The starting design is an 80-residue minibinder of four helices, modelled against Endonuclease III from Candidatus Liberibacter solanacearum. All the structures and binding changes described here are computed predictions, not observations.

Target sequence: MVSSEKNERYQENNSLGCLYNQEELEKIFYLFSLKWPSPKGELYYVNNFTLVIAVLLSAQSTDVNVNKATKSLFDIADTPQKMLAIGEKNLQNNIKTIGIYRRKAQNIISLSHTLINEFDSEIPKTLEELTRLSGIGRKGANVILSMAFGIPTIGVDTHIFRIANRIGLAPGKTPNKVEQSLLRIIPQKHQYNAHYWLVLHGRYVCKARKPQCQSCVISNICKRVQK

Starting design: SEDEKYQEILHSYYDKVEKILKDYGSLAKNAFYKNDGDPLYFEMWIEKVGKGKENMDELKEVAKKLFELQEEYQEKLDNQ

Co-folded model of the target and the binder:
């Protein structure tokens, strides 16, 4: 029984192009858990609506800079109704430091109307419904599903895409292929935290231009390093 | 002055993005931003919409340039 399940899991990982067996995968994510024992998104939010707004604002920005704007914004506008009440001009003034803030403000106003008119002011729980919201694409929708509803999804960004391909964790030519492969190879107990660990690892360790392999917690397992 | 350095990096990045996109019209620009402003998802959109269109290879080169620019931008932000 145990050996049959282990062999089936190994064959599935290998067919996805993953270079690691299940024992190696468990060790990789265990080591991430030691380095970041309580990983969480750096984004500030107070409810599901403000999470959607924070995710929208975070497109091509940093969590630190989004949080600087949203700390005061979410004090006065933490529902779709309140967001419409402060209006687009006030919203722009509150998010002026964020890139493409005029477009993002337009999207937030439109998104707030949609939530009220089509979803009873509640955040929808499916990928299809979330991507109908102005300013929310597939990456953002997956992040919202994971963070708001605990659904084991992964919003593949440039960091996760790079790591998945560079170290042979979940090779794929598109973010959707990488997403699907990661969901299959990551041990179930780690799927919720894995998104955060992979983003942090790519941002601070396995960097695009100069990966910090000397300080990499998984260097002894990494197939790029150990070849 | 960390806020000032962040704003310089931000404005420089978006100025370059807009320069790259300006010759391809509002459709490509709107599609880029609708796809989370992410070149990986923009390239996927090109594959879906560009089936059978003669400028598909050119748009793919645009997505590649945007990806390289994003990598440079992220590195600058991470080293700040």
């Amino acid at each position: 029984m145990v050996s049959s399940e282990k062999n089936e899991r190994y064959q599935e990982n290998n067919s996805l192009g993953c270079l690691y067996n299940q024992e190696e995968l468990e060790k990789i994510f265990y080591l991430f858990s030691l380095k970041w024992p309580s990983p969480k998104g750096e984004l500030y939010y107070v409810n599901n609506f403000t999470l959607v707004i924070a995710v929208l604002l975070s497109a091509q920005s940093t969590d630190v800079n989004v949080n600087k704007a949203t700390k005061s914004l979410f004090d006065i506008a933490d529902t779709p109704q309140k967001m419409l009440a402060i209006g687009e001009k006030n919203l722009q003034n509150n998010i002026k430091t964020i890139g493409i803030y005029r477009r993002k403000a337009q999207n937030i106003i439109s998104l707030s109307h949609t939530l009220i008119n089509e979803f009873d002011s509640e955040i929808p729980k499916t990928l299809e419904e979330l991507t109908r919201l102005s300013g929310i694409g597939r990456k953002g929708a997956n992040v919202i599903l994971s963070m708001a509803f605990g659904i084991p999804t992964i919003g593949v960004d440039t960091h996760i895409f790079r790591i998945a391909n560079r170290i042979g964790l979940a090779p794929g030519k598109t973010p959707n292929k990488v997403e699907q492969s990661l969901l299959r190879i990551i041990p179930q107990k780690h799927q919720y935290n894995a998104h955060y660990w992979l983003v942090l690892h790519g941002r601070y360790v396995c960097k695009a231009r100069k990966p910090q392999c000397q300080s990499c917690v998984i260097s002894n397992i990494c197939k790029r390093v150990q070849k | 002055s960390e806020d000032e350095k962040y704003q310089e990096i931000l404005h420089s990045y978006y100025d370059k993005v807009e320069k790259i996109l300006k010759d391809y019209g509002s459709l490509a620009k709107n599609a880029f931003y609708k796809n989370d402003g992410d070149p990986l998802y923009f390239e996927m959109w090109i594959e879906k919409v560009g089936k059978g269109k003669e400028n598909m290879d050119e748009l793919k080169e645009v997505a590649k340039k945007l990806f390289e620019l994003q990598e440079e931008y992220q590195e600058k932000l991470d080293n700040q």

The binder's first helix lies along the target's N65, K68, G99 and I100, and its second meets R103. In the loop that follows, binder D36 hydrogen-bonds to target backbone and D38 pairs with the target's K139. The third helix sets L40, Y41 and M44 around the target's P175, and the fourth reaches its T158 and R209. Each mutant is made from, and compared with, the best design so far, called the incumbent.

What happens to predicted binding if we go with Y6Q+Y14H? It improves. In the first helix, Y6 touches the target's S61 and N65, whereas Q6 hydrogen-bonds to T62. H14 keeps the tyrosine's packing on the target's G99 and I100 and adds a hydrogen bond to its Q60 backbone, while binder Y13 gains one to Q60 too. Better polar pairing may explain the gain, though neither change is isolated. Both carry forward.

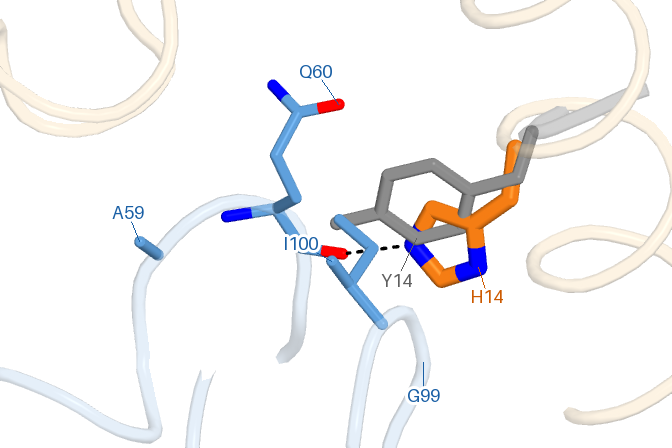
Y14H beside the target's Q60, G99 and I100, with the old side chain gray, the new one orange and target residues blue. Here and below, any dashes link polar atoms that lie close in one sampled model; the text counts only contacts that most of the models share.

Would D38E+Y41S tighten or loosen the modelled grip? Loosen it greatly, leaving no reliable pose. In the incumbent, D38 forms a salt bridge with the target's K139, and Y41 lies against R138, K139, V156 and P175, hydrogen-bonding to the V156 backbone. Glutamate keeps the charge, but serine cannot fill the ring's space, making it the likelier culprit.

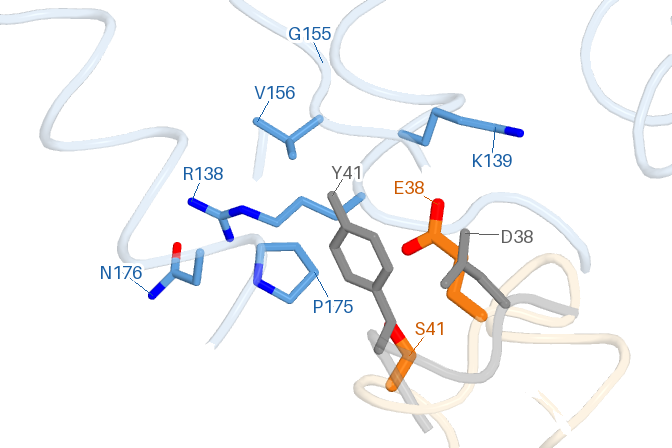
D38E+Y41S with the target's R138, K139, V156 and P175.

Is K34V+E75D a predicted improvement over the incumbent? No, it is a large step backward. K34, in the second helix, hydrogen-bonds to the backbone of the target's T131, L133 and I136; valine only grazes G137. In the fourth helix, the shorter D75 scarcely reaches the target's R209, which E75 rests against. Either loss could matter.

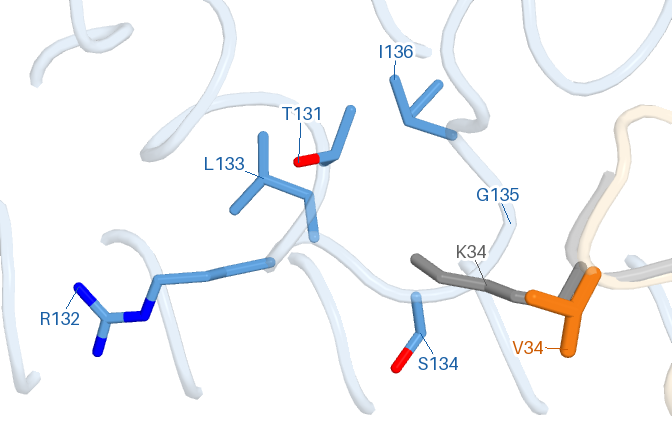
K34V near the target's T131, L133 and I136.

Would K34V+D36Y be expected to bind any differently? Yes, far more weakly, and the model cannot place it with confidence. Besides removing K34's bonds, this replaces D36, which hydrogen-bonds to the target backbone from G137 to G140. A small carboxylate suits a run of backbone NH groups, and a bulky ring probably does not.

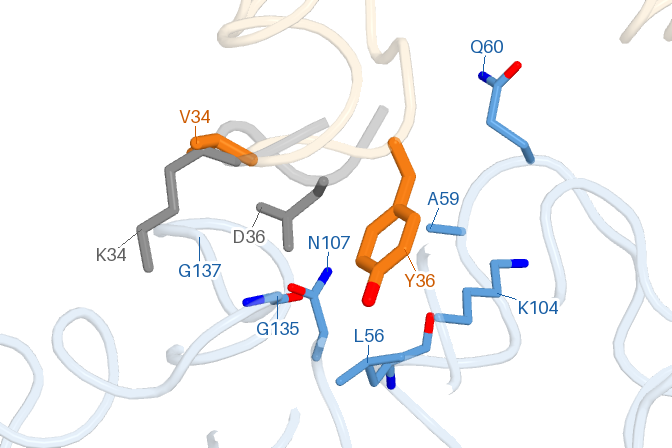
K34V+D36Y laid onto the earlier design's pose, near the target's Q60, K104, G135 and G137.

Does D3S+V17L weaken the predicted interaction? No, it is essentially unaffected. S3 gives up the salt bridge to the target's K68, while L17 packs against the target's Q60, which valine only brushes. These first-helix changes may offset each other, or both may matter little. The incumbent stays.

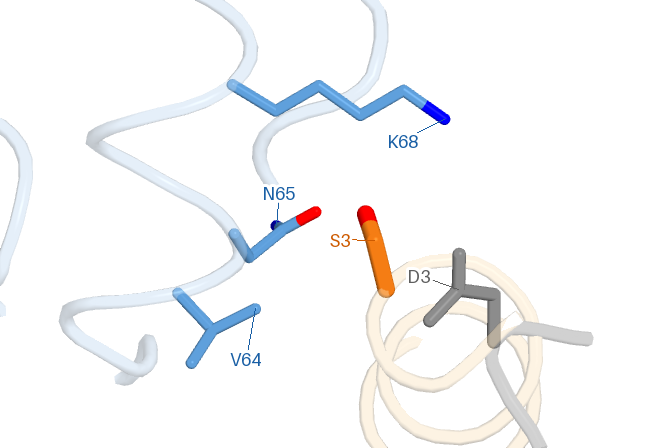
D3S beside the target's V64, N65 and K68.

What does Q70R+Q74E do to computed binding? Binding gets weaker. In the fourth helix, R70 makes only glancing contact, much like Q70, and position 74 trades packing on the target's H159 for a hydrogen bond to T158. Binder E71 loses its own bond to T158, and Y13 and G37 lose theirs to the target's Q60, which may outweigh the new one.

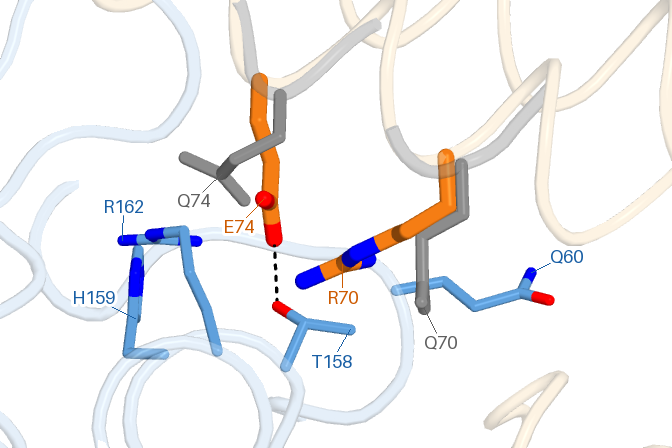
Q70R+Q74E with the target's Q60, T158, H159 and R162.

Would Y41S alone tighten or loosen the predicted hold? Loosen it drastically, with no dependable pose. This change suffices without D38E. Serine has a hydroxyl, but presumably lacks both the reach to the target's V156 backbone and the broad face that tyrosine lays against R138, K139 and P175.

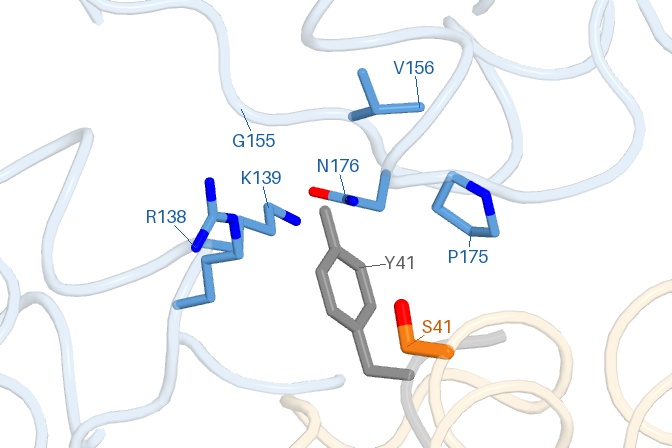
Y41S among the target's R138, K139, V156 and P175.

Does L40V+E75Y improve on the incumbent in the model? No, it falls far behind. L40 packs on the target's F161 and P175; the shorter valine keeps P175 but swaps F161 for V156, D157 and T158. Its neighbours Y41 and M44 lose packing on the target's P175 and T174, respectively. Y75 still touches the target's R209 but has no negative charge to offer. A disturbed third helix is plausible, though the changes are not separated.

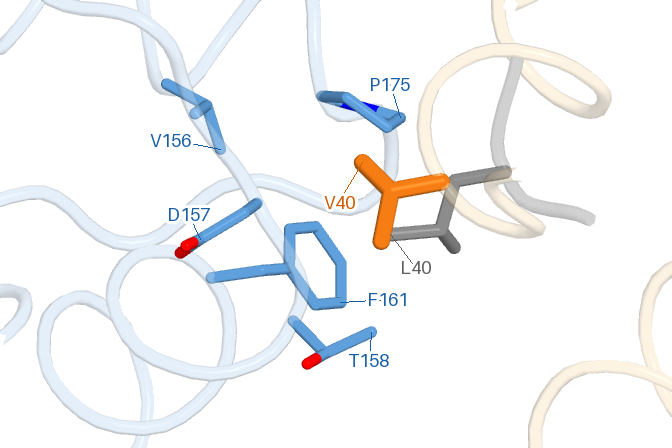
L40V with the target's V156, T158, F161 and P175.

Would Q7R make a difference to predicted binding? No, essentially none. Q7 hydrogen-bonds to the target's N65, whereas arginine rests on T97 and brings its positive charge near K68. This first-helix position seems tolerant, but the change is not kept.

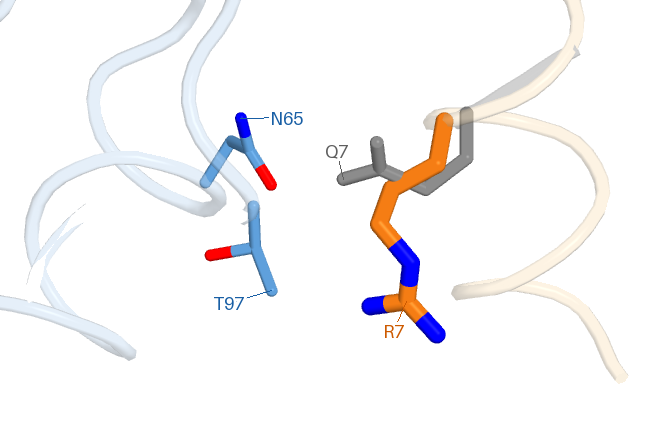
Q7R near the target's N65 and T97.

Does D78K weaken the modelled interaction? Yes, severely, and no convincing pose emerges. D78, near the binder's C-terminus, has no persistent target contact in the incumbent, so lost contacts do not explain this. Reversing a charge near the target's basic R162, K207 and R209 may cause repulsion.

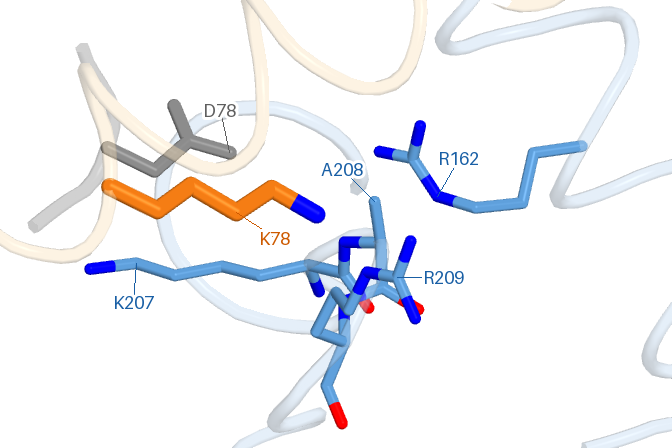
D78K laid onto the earlier design's pose, near the target's R162, K207 and R209.

What happens to expected binding with Y41E? It gets much weaker, with no trustworthy pose. Glutamate might seem a match for the target's R138 and K139, but tyrosine packs against them and against V156 and P175. As with serine, losing the ring is the likely problem, and charge does not compensate.

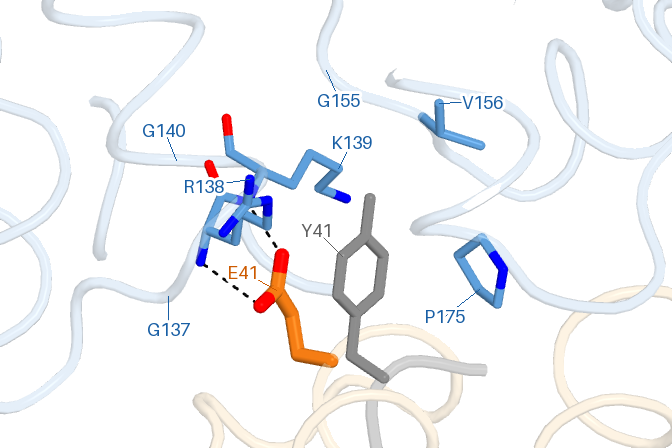
Y41E beside the target's R138, K139, V156 and P175.

Would Y41D+M44N tighten or loosen the computed grip? Loosen it sharply, leaving the pose uncertain. The ring goes, as does the methionine that lies across the target's T174, P175 and N176. Short polar side chains probably cover this patch poorly, but since other Y41 replacements do as badly alone, M44's share is unknown.

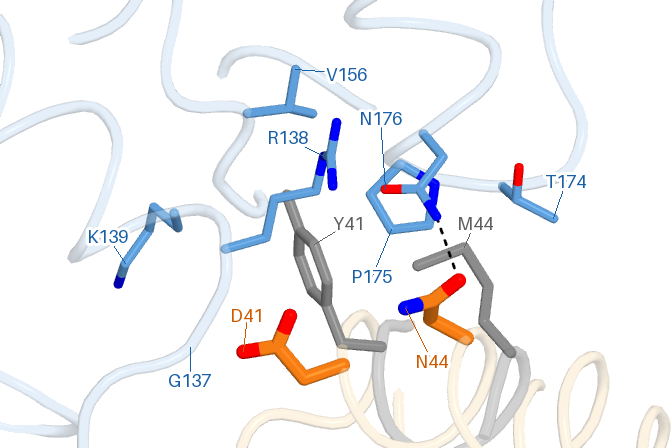
Y41D+M44N with the target's K139, V156, T174, P175 and N176.

Is H14W predicted to improve on the incumbent? Yes, it is an improvement. Tryptophan keeps the hydrogen bond to the target's Q60 backbone and shifts the packing from G99 and I100 to I98 and G99. Like histidine it offers a ring NH, and its broader face probably fits better over the glycine. It joins Q6 in the new incumbent.

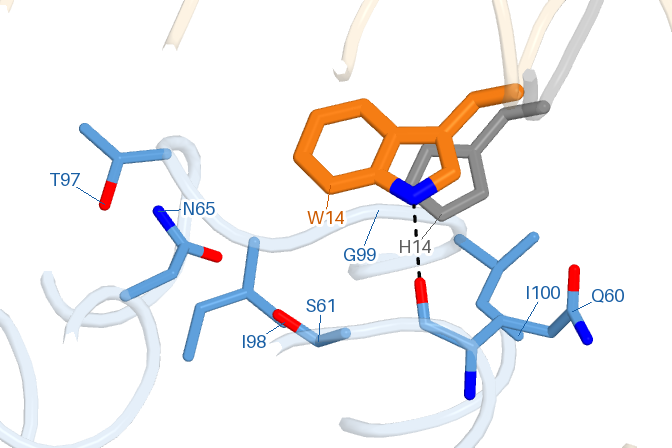
H14W beside the target's Q60, I98, G99 and I100.

Would F32W+E75P leave modelled binding any different? Yes, much weaker. W32, in the second helix, keeps phenylalanine's packing on the target's Q60 and adds a hydrogen bond, but binder Y13 and G37 lose theirs to that residue. P75 forfeits the salt bridge to the target's R209, and proline may also distort the fourth helix. Either change could be responsible.

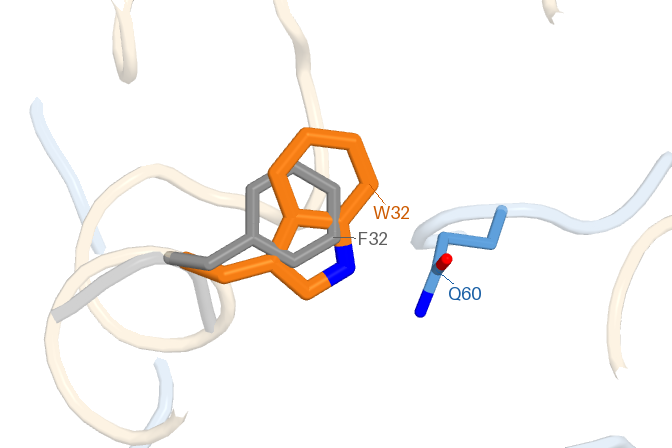
F32W next to the target's Q60.

Does K34E weaken the predicted interaction? No, it is about the same, and the incumbent stays. Lysine's bonds to the backbone of the target's T131, L133 and I136 give way to one from glutamate to the G135 backbone. This target loop apparently accepts either charge, so lost lysine bonds alone are a doubtful explanation for the K34V mutants.

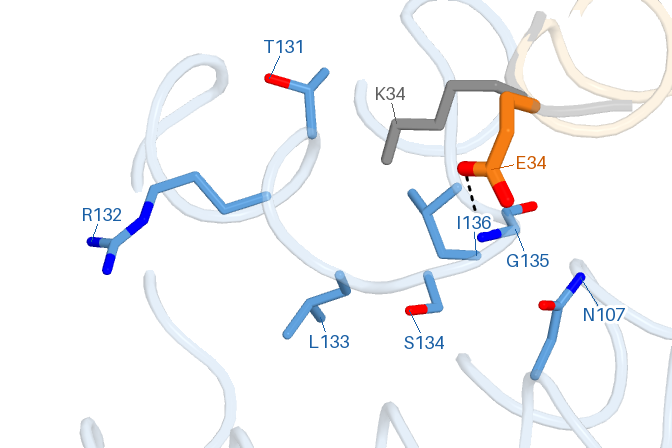
K34E along the target's T131, L133, G135 and I136.

How does predicted binding respond to N30F+K34R? It gets far weaker. N30, in the second helix, hydrogen-bonds to the target's R103, while phenylalanine finds no lasting partner. R34 still bonds to the backbone of the target's T131 and I136. Given the tolerance for K34E, suspicion falls on N30F, though it is not tested alone.

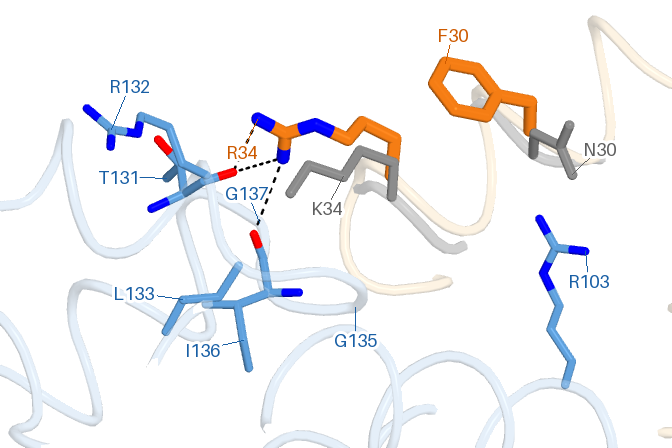
N30F+K34R with the target's R103, T131 and I136.

Would F32Q tighten or loosen the expected grip? Loosen it considerably. Glutamine hydrogen-bonds to the target's Q60 in place of packing against it. Binder Y13 loses its bond to Q60, and K34 loses those to the target's L133 and I136. The ring may brace this part of the interface in a way that a new hydrogen bond cannot.

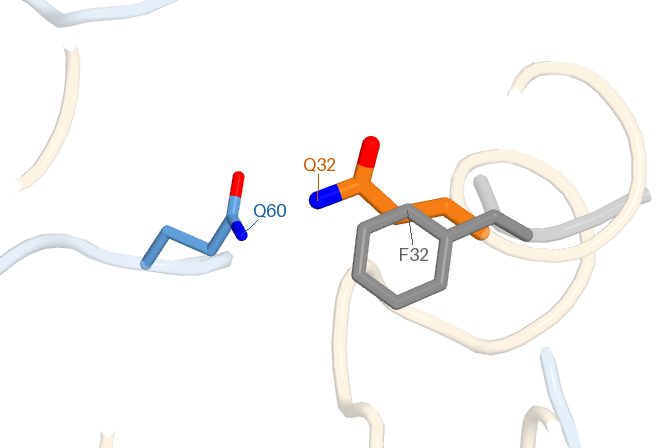
F32Q next to the target's Q60.

Is Y33Q+L40F a predicted advance on the incumbent? No, it is a major setback. Q33 still touches the target's R103 but loses tyrosine's contact with I100. F40 adds the target's D157 and T158 to leucine's contacts, yet binder M44 leaves T174, and Y13 and G37 lose their bonds to Q60. Lost nonpolar cover, crowding or both may be responsible.

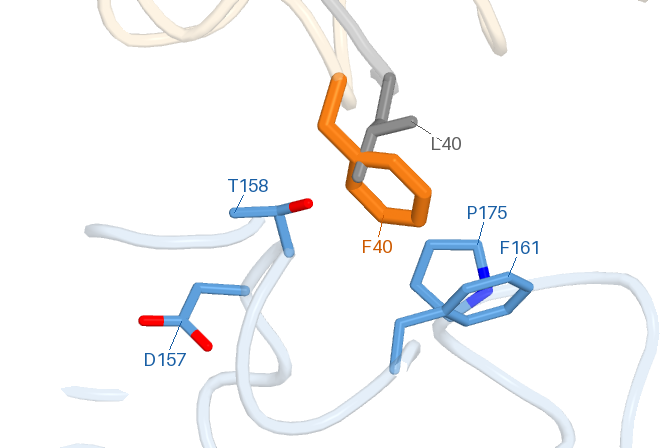
L40F with the target's D157, T158, F161 and P175.

The best design overall is the starting sequence with Y6Q+Y14W. It is predicted to bind far better than the start, with a confidently modelled interface.

Final design: SEDEKQQEILHSYWDKVEKILKDYGSLAKNAFYKNDGDPLYFEMWIEKVGKGKENMDELKEVAKKLFELQEEYQEKLDNQ

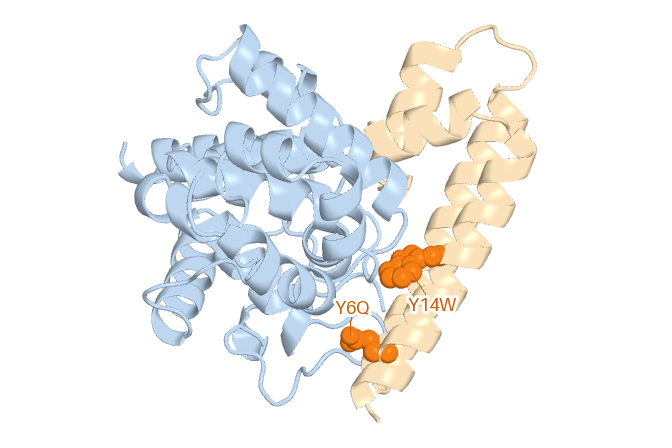
The whole final complex, with the target pale blue, the binder pale orange and the side chains that differ from the start as orange spheres.

The predictions favor a binder with tyrosine at 41, against the target's R138, K139, V156 and P175, and phenylalanine at 32, against its Q60. At 14 they favor a broad ring that can donate a hydrogen bond to the target's Q60 backbone. Glutamine at 6 accompanies the gains but is never isolated.

Paired changes give weaker support for keeping the binder's N30 and Y33 at the target's R103, D36 on its G137 to G140 backbone, L40 and M44 around its P175, and E75 opposite its R209. Binder position 7 tolerates arginine, and 34 accepts lysine or glutamate. The predictions argue against small or acidic residues at 41, glutamine at 32 and lysine at 78, and against new contacts that come at the cost of the hydrogen bonds around the target's Q60.